Target, a DUF402 domain-containing protein from Microcella: MTLEPGSDAELRWRKWDGSPHWVHPVIVLGEDETGVWFGQQQGTVSRRPGADFHAYRPNVKVLMPGEQWMPAFFPDREGSRIGLYVDIAAELRLEEFGASAIDMDLDVIVRAPRASPYIDDVDEFSEHRRTLGYPDAVAARVLADARRVRDLAARREGVFDGRAAAWLALMER

Starting binder, a 65-residue minibinder: MITITFSSGDRATRRELIMMLIDMDDAADSEDEDARRRYFELEQQYESSGDGPMSDEEEDAIIFQ

Modelled complex:
Amino acid sequence: MTLEPGSDAELRWRKWDGSPHWVHPVIVLGEDETGVWFGQQQGTVSRRPGADFHAYRPNVKVLMPGEQWMPAFFPDREGSRIGLYVDIAAELRLEEFGASAIDMDLDVIVRAPRASPYIDDVDEFSEHRRTLGYPDAVAARVLADARRVRDLAARREGVFDGRAAAWLALMER
Amino acid sequence: MITITFSSGDRATRRELIMMLIDMDDAADSEDEDARRRYFELEQQYESSGDGPMSDEEEDAIIFQ
Repeated sequence: MTLEPGSDAELRWRKWDGSPHWVHPVIVLGEDETGVWFGQQQGTVSRRPGADFHAYRPNVKVLMPGEQWMPAFFPDREGSRIGLYVDIAAELRLEEFGASAIDMDLDVIVRAPRASPYIDDVDEFSEHRRTLGYPDAVAARVLADARRVRDLAARREGVFDGRAAAWLALMER
Repeated sequence: MITITFSSGDRATRRELIMMLIDMDDAADSEDEDARRRYFELEQQYESSGDGPMSDEEEDAIIFQ
């Protein structure tokens, strides 16, 4: 198991049909009652077929046992609302190399300075539900998760209660 | 600074635009004029790439049509 604090790991996403999607190189930061925390430093290069994404700022992500969504937390500039990008997933699990998941299209977004949390890419989810053949029960669970996450983020509850700030501070050095 | 590069002439998807905007959110207030300009160009692209937030009923209509 390579999930010791300080170890390099990867978050490997795939699409429902098994095709490769984003791979995020990360550093294992540690584990707490929330789950296993990962971080990316500025300049870290994530890759998908056809694209390289260079992190402009550090960020942290957490895999929470029993949950099928992965929040990413980005620094704020003034102590205001932290930017959030939450992937709604299927088959999200710890692996020896880090973690793996199916990207289920829906994202929950908080973008500073002002946006209330919202669900994005509903039209892509609807299209992929038909073209990739998401089972009805899976699609319903994914949508329910997205709505629950949006509401938790709006109320600053659960993982969104400010606990990520200490983990994020480790990546800003 | 280059945030995302493509191996072909493809453009960023809506998801990739929002990934960039969240990642470089502090560029909106940067004293670096190039960083500010890039941020607002990306924001314009994102806002033009689709509709904004919608109600649960509107989402249901799209998903379960």

The site ran from the target's strand edge at Gly50–His54, across an aromatic surface (Trp22, Phe53, Phe74, Tyr85) beside an acidic cluster (Asp87, Asp103, Asp107), to a helical patch around Val122, Leu143 and Arg147. All structures and binding effects here were computed, and none was measured. Mutations refer to the binder, and each trial was compared with the best design so far, called the reference.

## Trial 1

I22N, A27D, E47W and P53F were tried together, and the predicted call was much weaker binding. No reliable pose emerged. Binder Ile22 had rested against target Phe74, Tyr85 and Ile109, and Glu47 had paired with target Arg111. A polar asparagine plausibly suited that hydrophobic surface poorly, but no mutation was isolated.

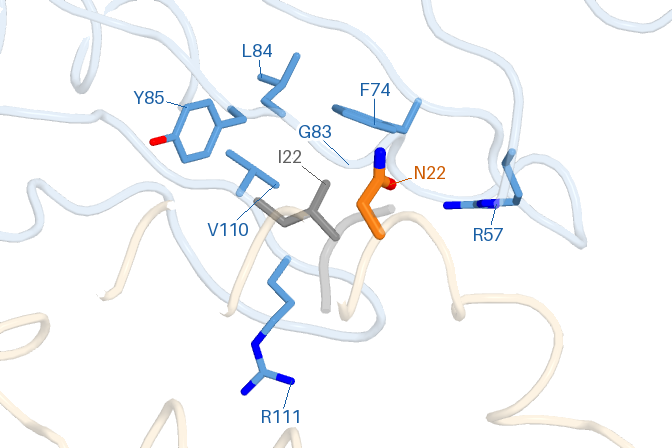
I22N overlaid on the reference pose near target Phe74 and Tyr85, with the old side chain gray, the new one orange and target residues blue. Throughout, dashed lines are the polar contacts of just the one model drawn; the text follows the consensus of the predictions, so the two can differ.

## Trial 2

Judged against the reference, T3P conferred essentially no change in predicted binding and was not kept. Binder Thr3 had made a backbone hydrogen bond with target His54, which proline only grazed. New packing of binder Ile18 and Tyr46 on target Arg111 may have compensated.

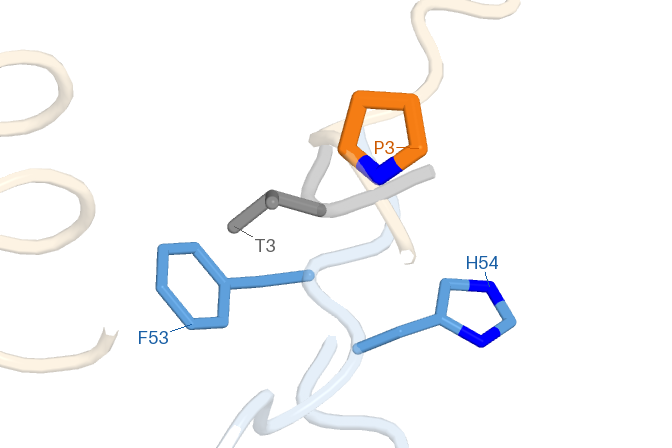
T3P beside target Phe53 and His54.

## Trial 3

With D26S and D60Y, the binder was predicted to bind far worse. The aspartates had formed salt bridges with target Arg57 and Arg147, respectively. Neither replacement carried a charge, which may explain why the complex could not be placed confidently.

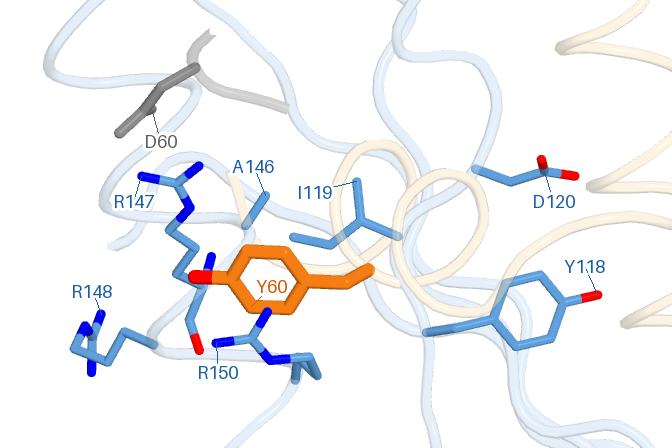
D60Y overlaid on the reference pose near target Arg147 and Arg150.

## Trial 4

Predicted affinity following R14F, D25E, D56E and F64M fell sharply, with no dependable pose. Binder Arg14 had paired with target Asp120, Asp56 with target Arg147 and Arg150, and Phe64 had lain against target Arg129 and Leu143. Disturbing any of these could have contributed.

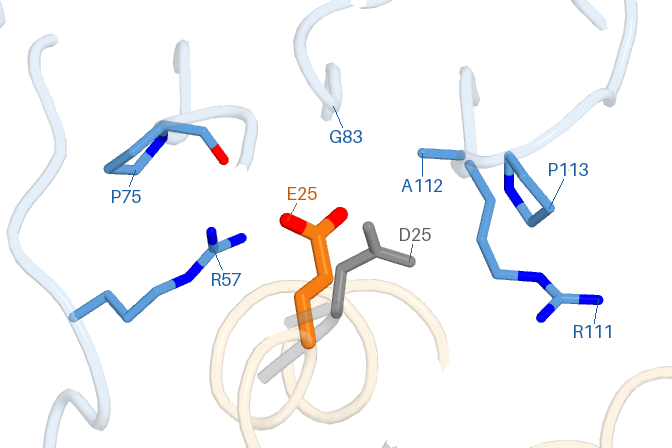
D25E overlaid on the reference pose near target Arg57 and Arg111.

## Trial 5

For T3P, D10E, R15K and D23S, the predicted call was stronger binding, and this design became the reference. Binder Glu10 reached target Arg48, forming a salt bridge that the shorter aspartate had lacked. Lys15 gave up target Asp121 but still paired with the acidic cluster. Ser23 made fewer contacts than aspartate but still bonded to the backbone of target Tyr56, while Pro3 lay against target Phe53. The gain could not be assigned to one mutation.

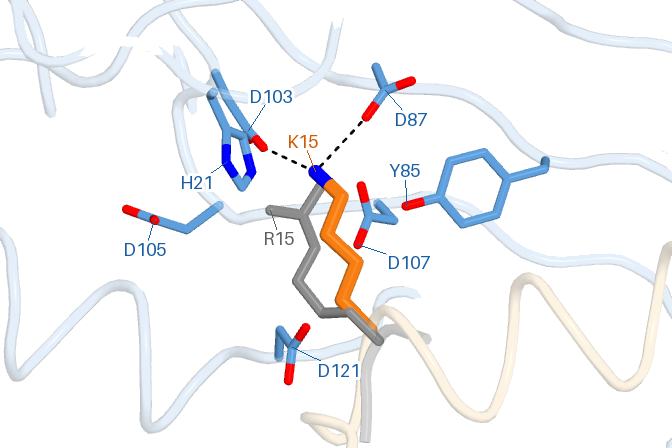
R15K among target Tyr85, Asp87, Asp103 and Asp107.

## Trial 6

Against the new reference, S7P conferred diminished binding in the model. Binder Ser7 had made a backbone hydrogen bond with target Gly50, and this disappeared. Proline has no amide hydrogen and restricts the backbone, so it probably disturbed the end of the strand pairing.

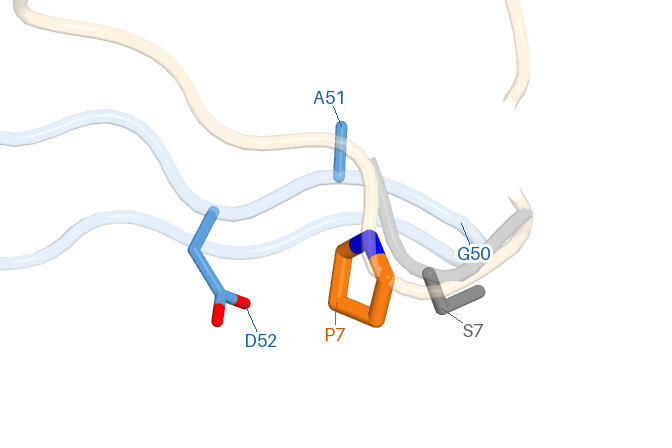
S7P beside target Gly50, Ala51 and Asp52.

## Trial 7

With D60P, the binder was expected to bind worse. Its salt bridge from position 60 to target Arg147 vanished, as did the backbone hydrogen bond from binder Asp56 to that arginine. Lost charge and a proline within a helix likely outweighed new contacts from binder Met54.

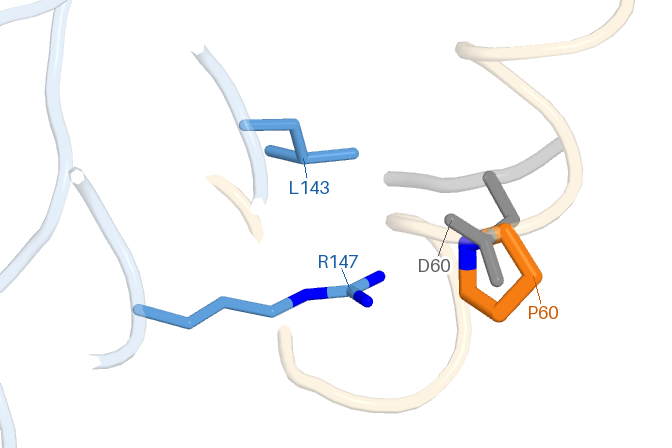
D60P near target Leu143 and Arg147.

## Trial 8

Computed affinity following Y46N dropped steeply, and no credible pose remained. Binder Tyr46 had hydrogen-bonded to target Tyr118 and Asp120 and packed against the latter. Asparagine can also form hydrogen bonds, but presumably lacked the reach and ring surface needed here.

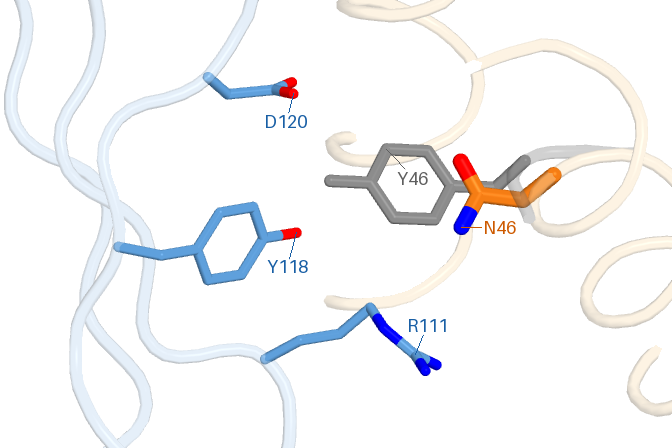
Y46N near target Arg111, Tyr118 and Asp120.

## Trial 9

The predicted call on I18M was enhanced binding, and it was carried forward. Binder Ile18 had touched target Ile109 and Arg111, whereas methionine lay against Ile109 and Tyr85. Its longer, flexible chain may have fitted the aromatic surface better. Binder Ile22 and Asp25 also gained contacts, with target Ile82 and Arg57 respectively.

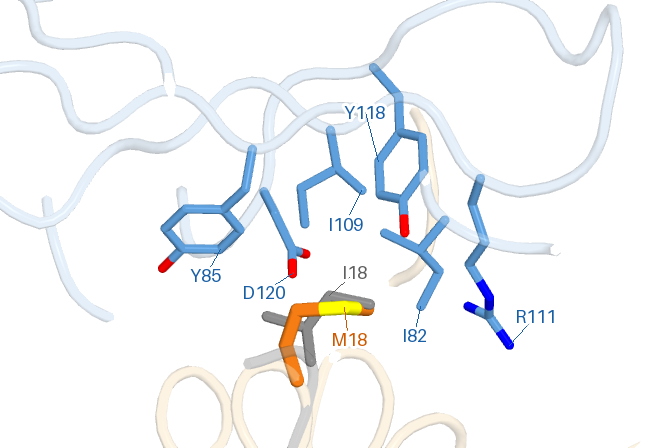
I18M near target Tyr85, Ile109 and Arg111.

## Trial 10

Relative to the reference, P3V conferred weaker predicted binding. Like proline, valine touched target Phe53 and Tyr56 and made the backbone hydrogen bond with His54. The contacts did not explain the decline.

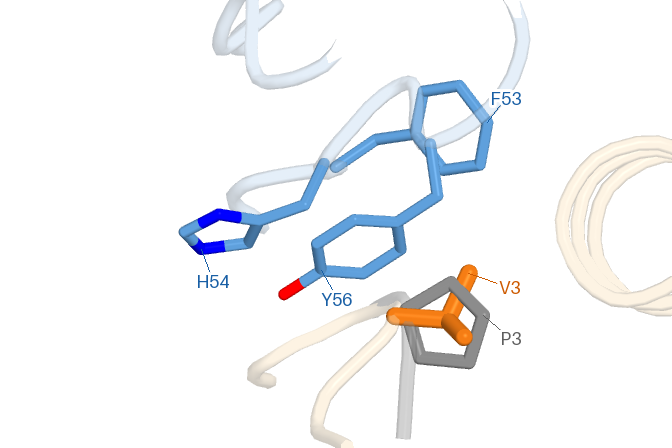
P3V beside target Phe53, His54 and Tyr56.

## Trial 11

With D25M, the binder was predicted to bind less well. In the reference, binder Asp25 had formed a salt bridge with target Arg57 and hydrogen bonds to the backbone of Arg81 and Ile82. Methionine settled against target Asp76, Gly83 and Arg111 instead, apparently a poor exchange for that polar network.

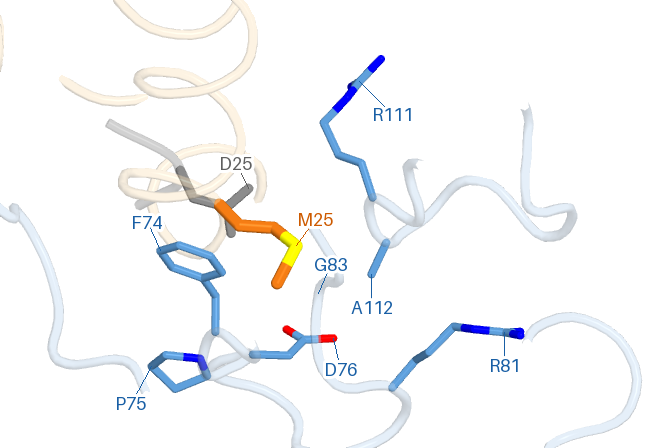
D25M near target Asp76, Arg81, Gly83 and Arg111.

## Trial 12

Modelled affinity following I4M and E59Q increased, and both were carried forward. Binder Met4 kept isoleucine's contact with target Phe53 and also reached Trp22. Gln59 stayed against target Val122 and replaced glutamate's salt bridge to Arg147 with a hydrogen bond. Broader aromatic packing may have helped, though neither mutation was tested alone.

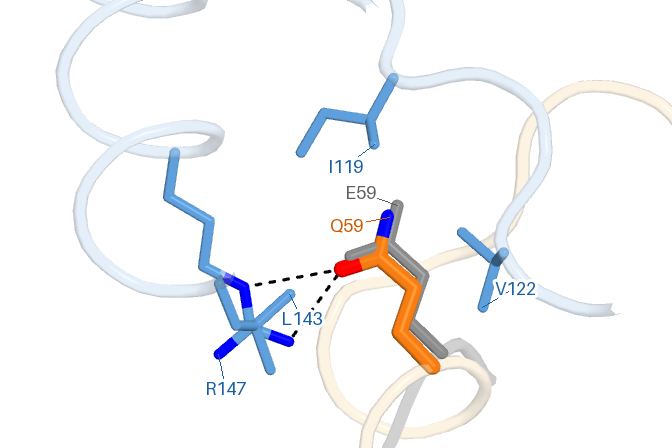
E59Q near target Val122 and Arg147.

## Trial 13

For D56L, the predicted call was reduced binding. Binder Asp56 had paired with target Arg147 and Arg150, while leucine merely leaned on Arg150. Binder Gln59 also lost its hold on target Val122 and Arg147, suggesting that the aspartate had helped position this helix.

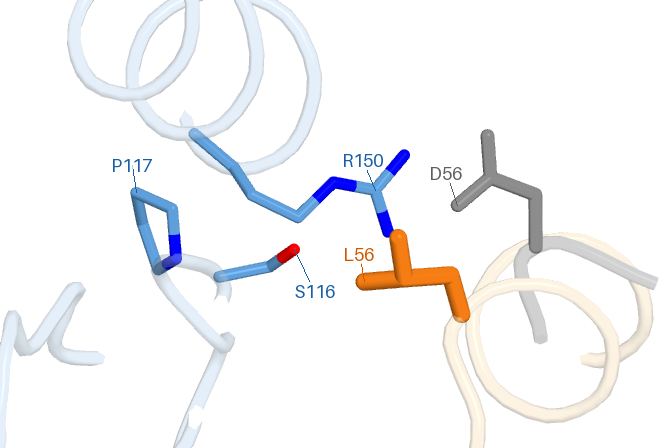
D56L near target Pro117 and Arg150, with the old binder overlaid on the new pose.

## Trial 14

Compared with the reference, E16D conferred poorer computed binding. Both acids paired with target Arg48, but only glutamate packed against and hydrogen-bonded to target Trp22. Binder Glu10 also lost its salt bridge to Arg48. Length therefore seemed to matter here as well as charge.

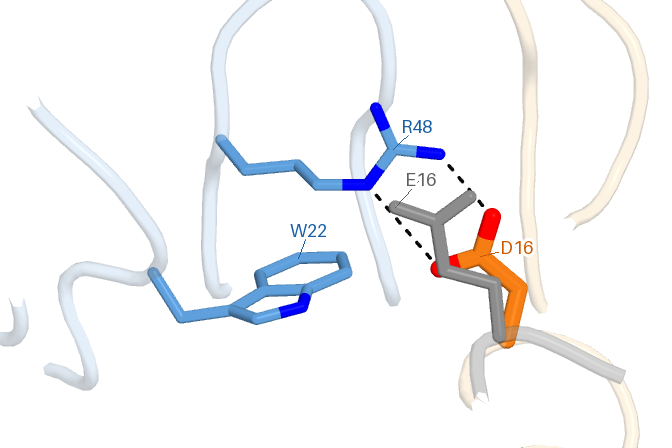
E16D beside target Trp22 and Arg48.

## Trial 15

With M1L, F6L, S7P and I62R, the binder was expected to bind about equally well, and the reference stayed. Binder Leu1, like methionine, hardly reached the target. Leu6 lost phenylalanine's packing on target Ala51, and Pro7 again lacked the hydrogen bond to target Gly50. Arg62 traded packing on target Val122 for a salt bridge with Asp123, possibly offsetting those losses.

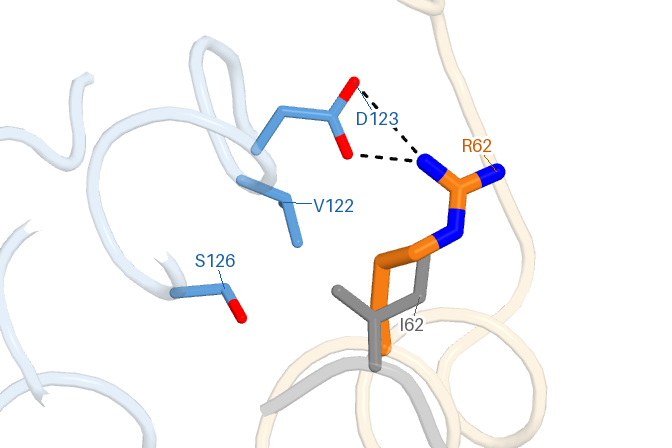
I62R near target Val122, Asp123 and Ser126.

## Trial 16

Predicted affinity following A28V, Y39W, Y46E and P53L decreased greatly. Binder positions 28 and 39 no longer packed on target Arg81, and Leu53 lost proline's contact with target Tyr118. Glu46 made no lasting contact, perhaps being too short and repelled by target Asp120. This agreed with Y46N, although the other mutations may have contributed.

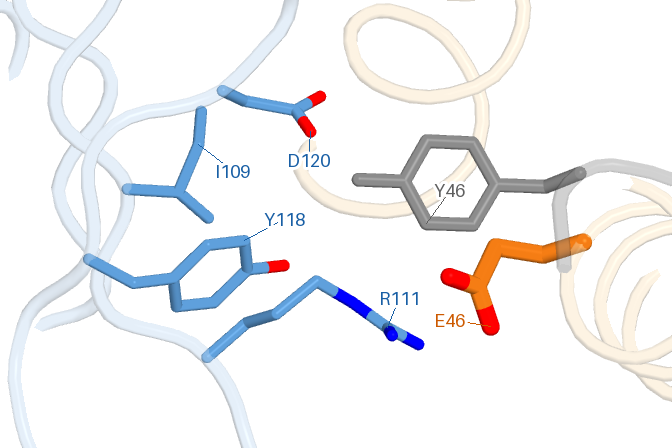
Y46E near target Arg111, Tyr118 and Asp120.

## Trial 17

For K15Y, D56E, I63E and F64E, the predicted call was greatly reduced binding. Binder Tyr15 still touched target Tyr85 but could not replace lysine's salt bridges. Glu56 lost both arginine partners and sat near the like-charged target Asp151. Glu63 and Glu64 gave up hydrophobic packing around target Leu143, and a new salt bridge from Glu64 to target Arg147 apparently could not repay these combined losses.

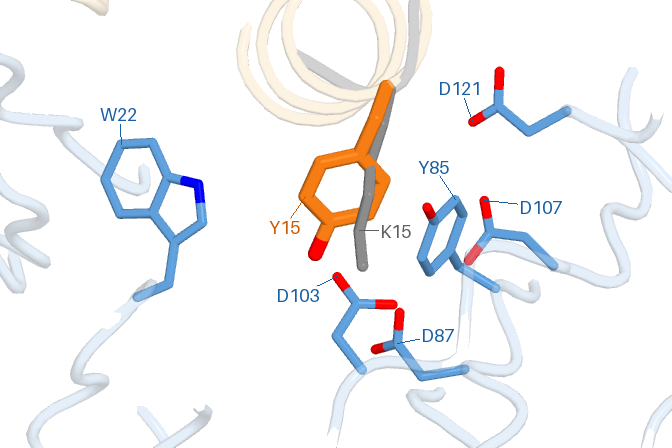
K15Y among target Tyr85, Asp87, Asp103 and Asp107.

## Trial 18

Judged against the reference, M20L conferred diminished predicted binding. Both side chains only brushed target Phe53, so direct contacts offered little explanation. Binder Pro3 lost packing on target Phe53 and His54, and Ile22 lost its hydrogen bond to target Arg57, suggesting an indirect shift.

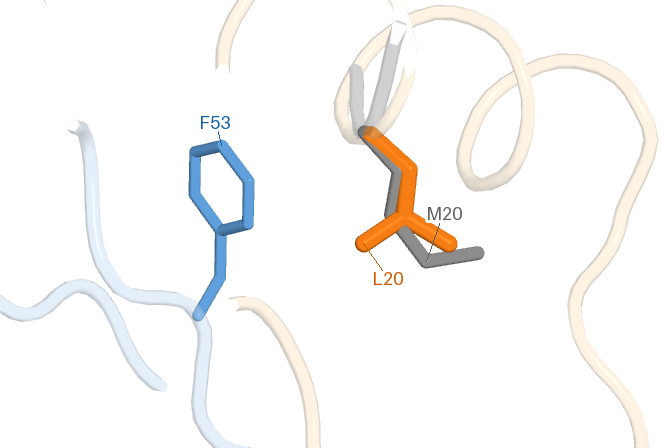
M20L beside target Phe53.

## Trial 19

With P3V, S23H, D26E and D29N, the binder was predicted to bind about as well, and none was kept. Binder His23 added packing on target Ala55 and Arg57, Glu26 paired with target Arg77, and Asn29 bonded to the backbone of target Gly79. Val3, unfavorable alone earlier, lost packing on target His54 and may have cancelled any benefit.

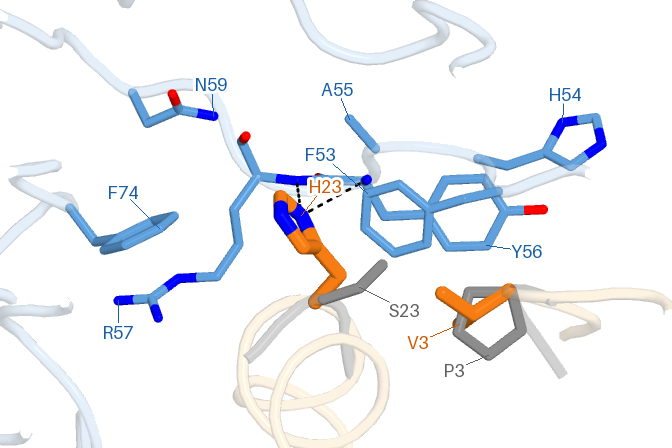
S23H and P3V near target Phe53, His54, Tyr56 and Arg57.

## What the predictions favored

The best design came from trial 12. It carried T3P, I4M, D10E, R15K, I18M, D23S and E59Q, and was predicted to bind far better than the start, with a confidently modelled interface.

Final binder: MIPMTFSSGERATRKELMMMLISMDDAADSEDEDARRRYFELEQQYESSGDGPMSDEEQDAIIFQ

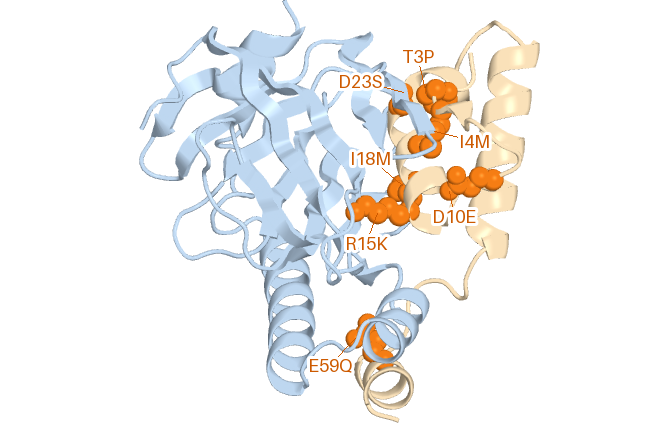
The final complex, with the target pale blue, the binder pale orange and side chains that differ from the start as orange spheres.

The predictions favored backbone pairing of binder positions 3, 5 and 7 with the target's strand edge, with proline preferred to valine at 3. Hydrophobic side chains at binder positions 4, 18, 19 and 22 covered the aromatic surface, and methionine at 18 was the only gain isolated to one mutation. Tyrosine suited position 46, where it reached target Tyr118 and Asp120. Binder Ile63 and Phe64 covered the patch around target Leu143, though they were changed only in combinations.

The favored charges complemented the target's: a basic residue at binder position 15 for the acidic cluster, glutamate at 16 for Arg48 and Trp22, and aspartates at 25 for Arg57 and at 56 and 60 for the Arg147 region. The predictions argued against removing those acids, shortening Glu16 or Tyr46, and introducing proline at 7 or 60 or leucine at 20 on its own.